# Fitting a nanobody to a type VI immunity family protein

The site on this target, a type VI immunity family protein from Candidatus Thiosymbion oneisti, posed a problem of mixed chemistry. Its strands carried nonpolar side chains, while nearby loops carried charged and polar groups. A binder had to cover the former without stripping water from the latter and leaving them unpaired. Every structure and outcome here was computed, and none came from a binding measurement.

Target sequence: MKNLFSSQALEQFFPEDEEGYALTAFGFYFSFRFPDGYRRELRRRCAEICADYWRLCGRDLAWMITPKTCLWQRIPEGYSMQQWLQGFPDQDWVWSMIFHSGRIPSEAAEYQITGIGDSTQTYSYSYLTLVLPVTWFAQNPGQHPIELFLRWSAILQARDGSAGLGLIPPEDTPKRGRTSKLAAAFRKQFPGAELVNPLGQQNMFWGLLSVNWLTMISSECIEKLGGVAGIKTRLANEALGGE

Starting nanobody: QVQLVESGGGLVQAGGSLRLSCAASGRTDSIYYMGWFRQAQGKEREFVATIDLDDGSTYYTNSVKGRFTISRDDATNTVYLQMNSLKPEDTAIYYCAARISSIFRFLPHPNFYQYWGQGTQVTVSS

Folding the sequences together gives this model.
Amino acid sequence: MKNLFSSQALEQFFPEDEEGYALTAFGFYFSFRFPDGYRRELRRRCAEICADYWRLCGRDLAWMITPKTCLWQRIPEGYSMQQWLQGFPDQDWVWSMIFHSGRIPSEAAEYQITGIGDSTQTYSYSYLTLVLPVTWFAQNPGQHPIELFLRWSAILQARDGSAGLGLIPPEDTPKRGRTSKLAAAFRKQFPGAELVNPLGQQNMFWGLLSVNWLTMISSECIEKLGGVAGIKTRLANEALGGE
Amino acid sequence: QVQLVESGGGLVQAGGSLRLSCAASGRTDSIYYMGWFRQAQGKEREFVATIDLDDGSTYYTNSVKGRFTISRDDATNTVYLQMNSLKPEDTAIYYCAARISSIFRFLPHPNFYQYWGQGTQVTVSS
Repeated sequence: MKNLFSSQALEQFFPEDEEGYALTAFGFYFSFRFPDGYRRELRRRCAEICADYWRLCGRDLAWMITPKTCLWQRIPEGYSMQQWLQGFPDQDWVWSMIFHSGRIPSEAAEYQITGIGDSTQTYSYSYLTLVLPVTWFAQNPGQHPIELFLRWSAILQARDGSAGLGLIPPEDTPKRGRTSKLAAAFRKQFPGAELVNPLGQQNMFWGLLSVNWLTMISSECIEKLGGVAGIKTRLANEALGGE
Repeated sequence: QVQLVESGGGLVQAGGSLRLSCAASGRTDSIYYMGWFRQAQGKEREFVATIDLDDGSTYYTNSVKGRFTISRDDATNTVYLQMNSLKPEDTAIYYCAARISSIFRFLPHPNFYQYWGQGTQVTVSS
């Protein structure tokens, strides 16, 4: 995984639009799925995870959507997830969020939060996805992807989730379609990696979303795999074996 | 500004069909998605169907899937909802809605739509 961004073999995965803005990014993603995210408690738990992300790298974020109307704006100075939560009434309410580090709203970005909290009568799942640059953990050696995944999973009490390497499209729907053609080639180059698509597997109910470097499993399955320690050992061995 | 005008509602017997139309005018170049919502007496407005105006992709709520079809006519900025095999529970006011945001491909909640028509009544008798 190290040195992936300067390789000649990788150039095909970083196309730009006509104005020179990135149509892809490559990063570590953490994705969680849960039912009925419109509920006030789940919205609060999602905001708690995002506040933790914000503590780690919030200064790298530049763009957001407004809490209820979903219109692009630059992130105001001093903005916090507490202010995001205050954008909703103190009751169950459908929400969405995007925060990212792009130069413009439609650019693919290495720092990103994306999520939708809605009713299962409307969507199959609510979701929350967080993205960090692939180099971020090397630059932050006190942080470990397994520990972040487990901590965020516990806060949300999510049933389904995955983490791993991913090709990150922009949050602009017309531009997202332009990167879908790369998915098969990307998977060949990086086995177990994904084109990150929070809604692409929405018909999959309560099962594993994909086989990837980190896959969250129920407490019952964790015990069968030798507990949290056993999972950390297996995931560390897979990371050491990757290139 | 965008204005949306629905038409085609009415009374129909169960098993019948209706076709709703929604004509968009004004700043229509700013619209990324158009869709249909409905509101039955005493209930909240619920999602029915949406269409991506860029590539024509569609999404439907489960209760209408296979019976309703959303389509568009690019030349007239008009979106249609073909409703077949109608049931009494389809009785509602049907609203056309437009979304000017390009994010989140299929957002079925009313909060994500910026412009709304006046509504057209559909009544399905048993």

The starting binder relied mainly on CDR3. Its I103 and F104 lay on the target's strands around I65 and I98, while its S101, S102 and F106 supplied hydrogen bonds. Each design was made from, and compared with, the best so far, called the parent. All changes were in the binder.

## Design 1: S102N + F112Q

S102N + F112Q, both in CDR3, weakened the modelled interaction. In the parent, S102 hydrogen-bonded to target D172 and T173, and F112 covered target C70, V94 and S96. The design could not be placed reliably, so either amide might have been responsible.

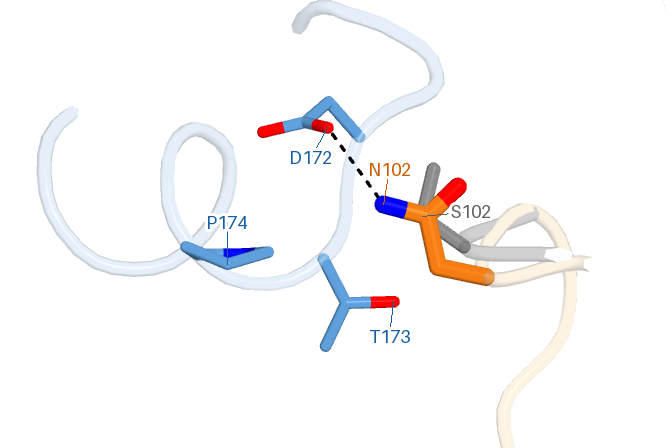
S102N beside target D172, T173 and P174, with the old side chain gray, the new one orange and target residues blue. Only one of the repeated predictions is pictured each time, with dashes for its possible hydrogen bonds; a bond that most other predictions lack is treated as absent in the text.

## Design 2: F104A + F112Y

The CDR3 pair F104A + F112Y was expected to hurt. Binder F104 had reached target I65, S96, I98, T114 and I116. No dependable pose emerged, but alanine probably left that largely nonpolar surface uncovered. The hydroxyl added at 112 could also have contributed.

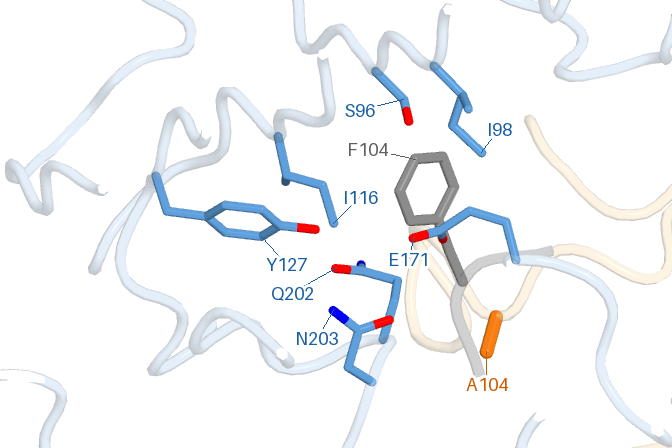
F104A among target residues including S96, I98 and I116.

## Design 3: F104K + H109G

With F104K + H109G in CDR3, the modelled interaction got weaker and the binder's placement became uncertain. Lysine may have brought a charge into the nonpolar site of F104, where losing water would be costly. Glycine removed the ring that had rested on target V94.

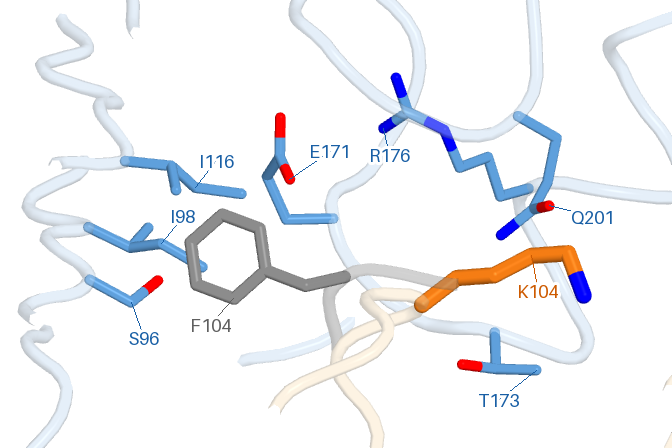
F104K with target S96, I98, I116 and E171 among the residues drawn.

## Design 4: S102W + P108W

Two CDR3 tryptophans, S102W + P108W, were expected to hurt. They replaced the serine bonded to target D172 and the proline lying against target T122 and Y123. Lost hydrogen bonding or a distorted loop seemed plausible, though no trustworthy pose could distinguish them.

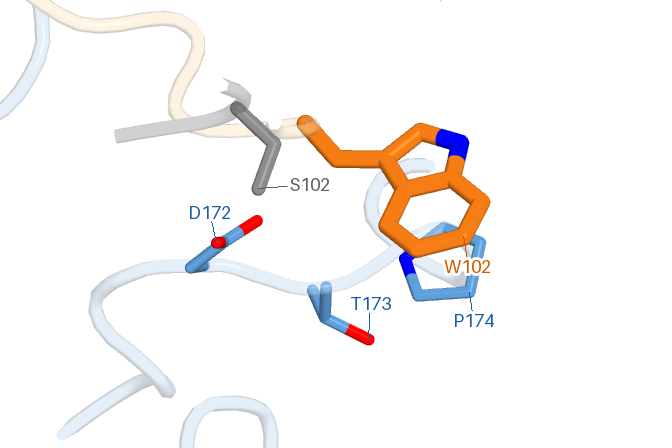
S102W next to target D172, T173 and P174.

## Design 5: N111F + F112P

N111F + F112P, adjacent in CDR3, strengthened the modelled interaction and became the parent. Binder N111 had only grazed target K68, W93 and V94. F111 settled on target C70 and V94, taking over part of the surface that F112 had covered, while P112 just brushed target T69.

Elsewhere, binder H109 gained a hydrogen bond to target D118, and F104 reached target C70. Binder S101 lost its bond to C70, I103 left target I65, and S102 rearranged its bonding to target T173. Proline restricts the backbone and may have reshaped the loop, but neither change was tested alone.

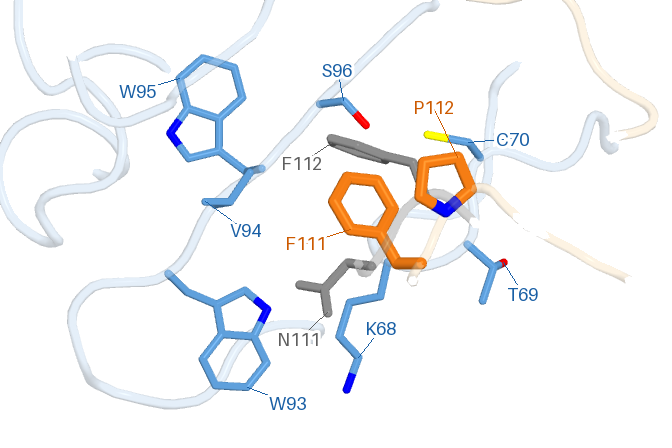
N111F + F112P with target residues including K68, T69, C70 and V94.

## Design 6: I103E + R105S

The modelled interaction got much weaker with I103E + R105S. In the parent's CDR3, I103 leaned on target W72 and R105 on target L199. The new arrangement was unresolved, but a carboxylate probably suited the nonpolar surface poorly, and serine lacked arginine's reach.

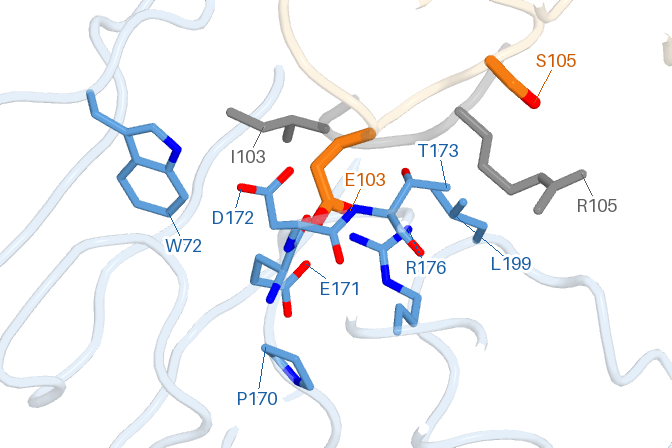
I103E + R105S laid onto the parent's pose, near target W72, D172 and L199.

## Design 7: Y32R + R105N

Y32R in CDR1 and R105N in CDR3 were together expected to hurt greatly. Binder Y32 had rested on target P174, a favorable kind of ring pairing, and R105 on target L199. Both contacts may have suffered, although the design gave no credible pose to inspect.

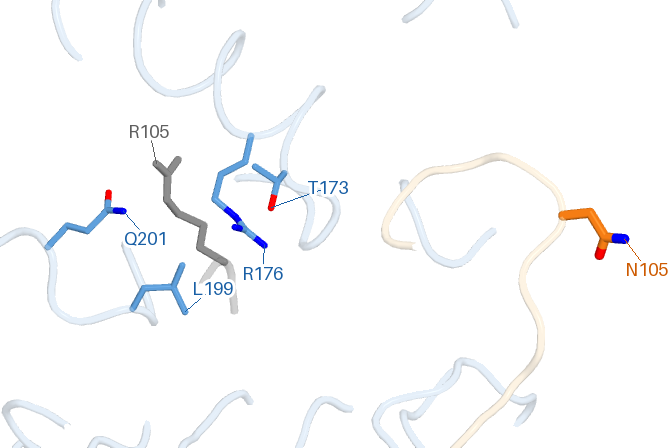
R105N superimposed on the parent's pose, with target T173, R176, L199 and Q201.

## Design 8: Y32P + S101F

Y32P + S101F made the modelled interaction far weaker and left the binding geometry unclear. Proline removed the CDR1 aromatic ring from target P174. In CDR3, S101 had only skimmed target C70, but light contact need not have meant room for phenylalanine.

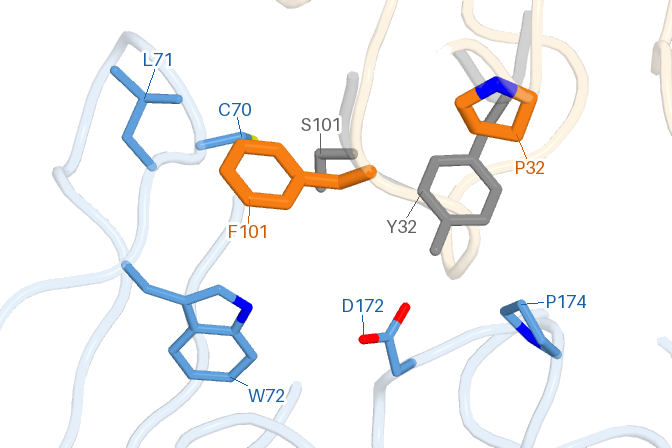
Y32P + S101F laid onto the parent's pose, near target C70, L71, W72 and P174.

## Design 9: S102L + H109Y

S102L + H109Y was expected to hurt badly. Both CDR3 positions had hydrogen-bonded to target aspartates, S102 to D172 and H109 to D118. Leucine's side chain could make no such bond, and tyrosine may have been too long to preserve the other. Without a reliable pose, this remained an inference.

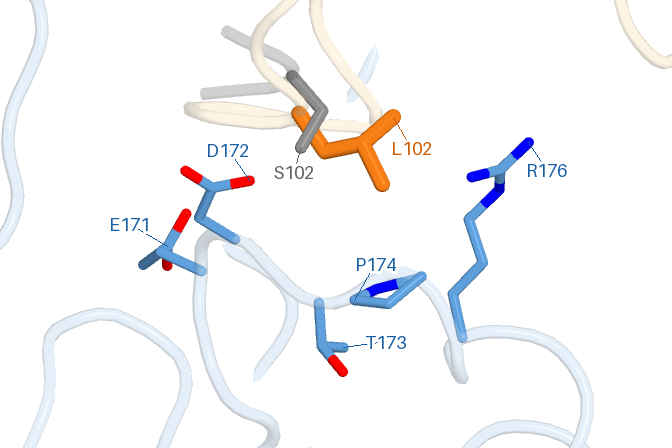
S102L beside target E171, D172, T173, P174 and R176.

## Design 10: S102R + I103V

With S102R + I103V in CDR3, the modelled interaction got much stronger, and both changes were carried forward. Where serine had hydrogen-bonded to target D172, R102 formed a salt bridge. It also paired backbone to backbone with target T173 and lay against P174. V103, though smaller than isoleucine, kept target W72 and added I98.

Binder Y33 and S101 regained hydrogen bonds to target T173 and the C70 backbone, respectively, while F111 left C70. The loop seemed better seated, which could have reflected either change.

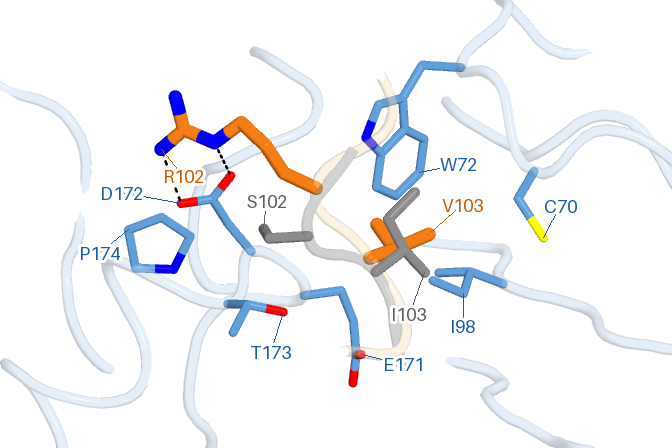
S102R + I103V with target residues including W72, I98, D172 and T173.

## Design 11: F104Y + L107D

F104Y + L107D, both in CDR3, sharply weakened the modelled interaction. Binder F104 had nestled among target residues including I65, I98, I116 and L199, while L107 lightly met C70, I116 and Y123. No convincing complex was obtained, but burying a hydroxyl or carboxylate there was probably costly.

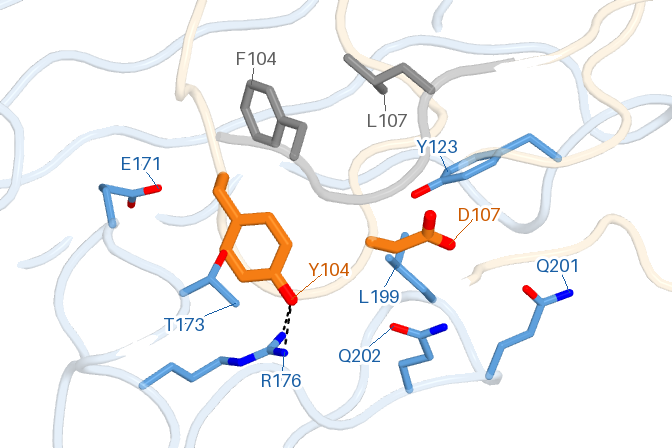
F104Y + L107D near target Y123, L199, Q201 and Q202.

## Design 12: Y59H + F104L

Y59H + F104L was expected to hurt severely. Of the broad target patch beneath F104, leucine retained only I116. In CDR2, the faint contact of Y59 with target T122 gave way to nothing persistent. Binder Y33 lost its bond to target T173, and new contacts from V103 to target I65 and F111 to target C70 did not compensate. Reduced coverage at 104 seemed the likelier cause, though it was not isolated.

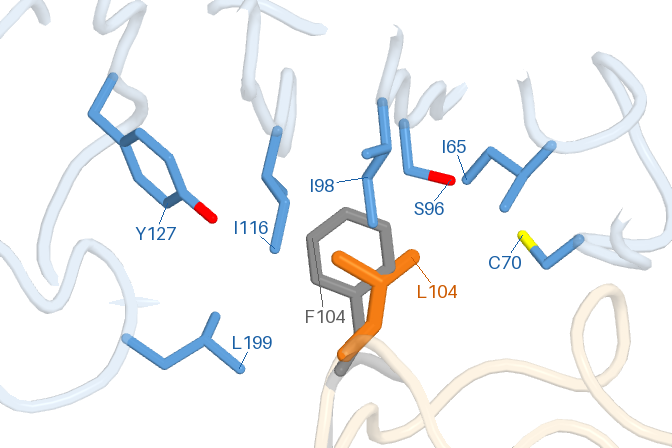
F104L among target residues including I65, S96, I98 and I116.

## Design 13: R102L + V103R

After R102L + V103R in CDR3, the modelled interaction was much weaker, with no well-defined pose. Leucine could not maintain the salt bridge to target D172, and arginine put a long, charged chain where valine had met target W72 and I98. Each position probably faced mismatched chemistry.

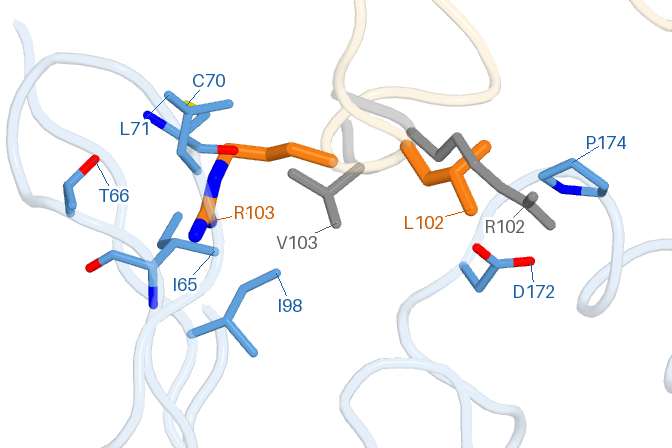
R102L + V103R overlaid on the parent's pose, near target I65, I98, D172 and P174.

## Design 14: R102S + F111E

R102S + F111E was expected to help, and this CDR3 pair became the parent. Serine traded the salt bridge for a hydrogen bond to target D172 and kept the backbone bonds to T173. E111 stayed against target K68 but gave up phenylalanine's contact with V94. Glutamate may have suited the nearby lysine's charge, although no salt bridge appeared.

Binder Y32, V103 and L107 gained contacts with target P174, I65 and C70, respectively, while S101 lost its packing against target C70 and P108 against Y123. These exchanges did not clearly explain the gain.

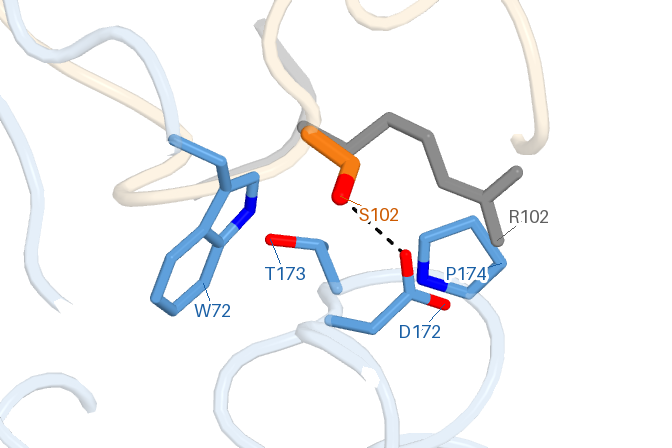
R102S beside target W72, D172, T173 and P174.

## Design 15: S101A + P112E

The CDR3 changes S101A + P112E left the modelled interaction far weaker. Binder S101 had bonded to the backbone of target C70, and P112 had rested on the same residue. Losing the hydroxyl and proline's rigidity may have loosened the loop, but the design's position was too uncertain to tell.

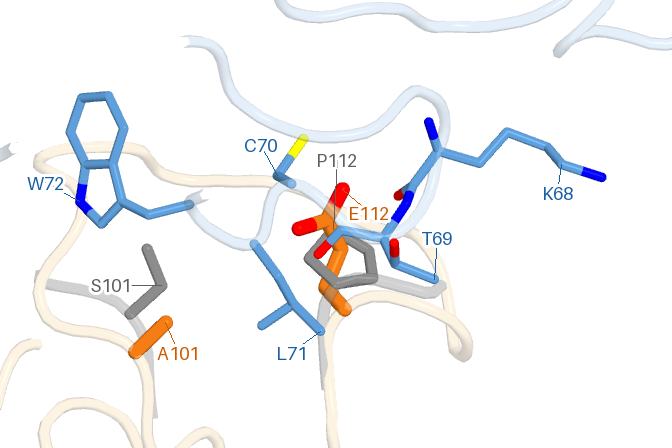
S101A + P112E alongside target K68, T69, C70, L71 and W72.

## Design 16: D52Q + F106V

D52Q + F106V was expected to hurt greatly. In CDR2, Q52 pressed against target T173, which aspartate had scarcely reached. In CDR3, however, V106 lost the backbone hydrogen bond to target Y123, suggesting that side-chain shape influenced backbone placement. The binder shifted: E111 gained target T69, but D54, I100 and F104 left target P174, L71 and I116, respectively.

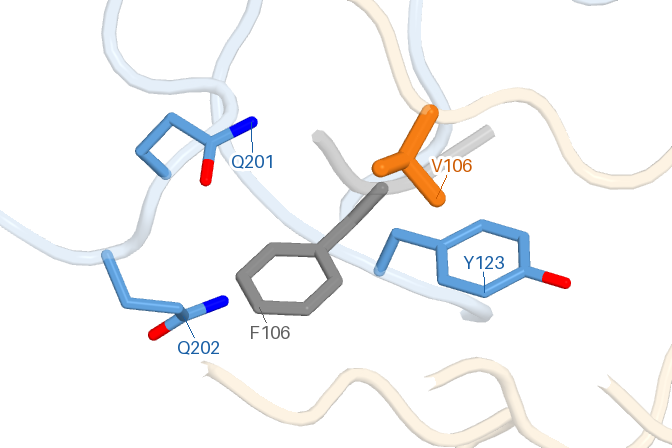
F106V with target Y123, Q201 and Q202.

## Design 17: D52L + D54W

The modelled interaction got weaker with D52L + D54W in CDR2. L52 lost aspartate's marginal contact with target T173, while W54 kept target P174 and added T173. The binder moved, bringing F104 to target T173 and R105 to target S96 and I116. Meanwhile, Y33 lost its bond to target T173, and I100 and F104 left target L71 and I65. The bulkier residues may have displaced a better arrangement.

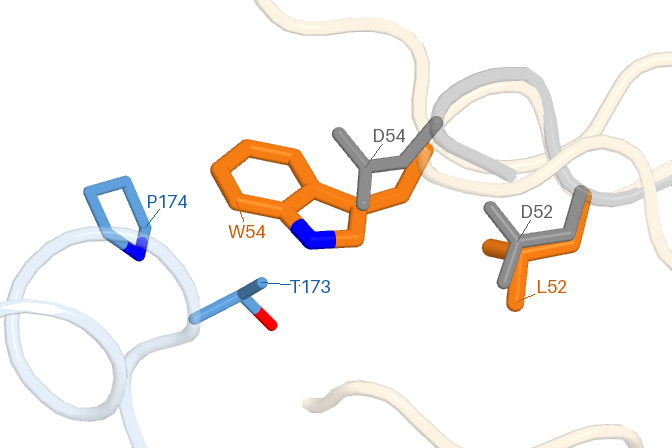
D52L + D54W near target T173 and P174, with the parent laid onto the new pose.

## What the predictions favored

Design 14 was the best overall, with a confidently modelled interface and a predicted interaction far stronger than the start's. Its net changes were I103V + N111E + F112P.

Final nanobody: QVQLVESGGGLVQAGGSLRLSCAASGRTDSIYYMGWFRQAQGKEREFVATIDLDDGSTYYTNSVKGRFTISRDDATNTVYLQMNSLKPEDTAIYYCAARISSVFRFLPHPEPYQYWGQGTQVTVSS

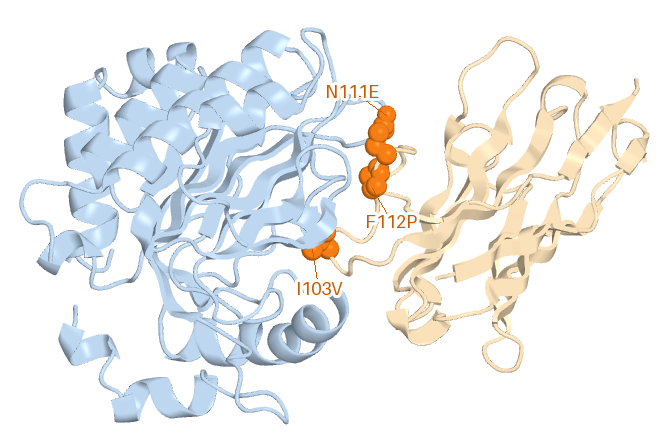
The whole final complex, with the target pale blue, the binder pale orange and side chains that differ from the start as orange spheres.

Because changes came in pairs, preferences at single positions remained inferences. The predictions favored a nonpolar CDR3 center: compact V103 against target I65, W72 and I98, and F104 across target I65, S96, I98 and I116.

Around that center, they favored hydrogen bonds from binder S101 to target C70, H109 to target D118, Y33 to target T173, and the F106 backbone to target Y123. Position 102 accepted serine or arginine, both able to engage target D172. At the edge, binder Y32 covered target P174, and proline at 112 worked with phenylalanine or glutamate at 111.

The predictions disfavored designs carrying charge at 103, a smaller or more polar residue at 104, asparagine, leucine or tryptophan at 102, or no hydroxyl at 101. They also disfavored designs with bulkier residues at 52 and 54, where added local contact came with a shift of the whole binder.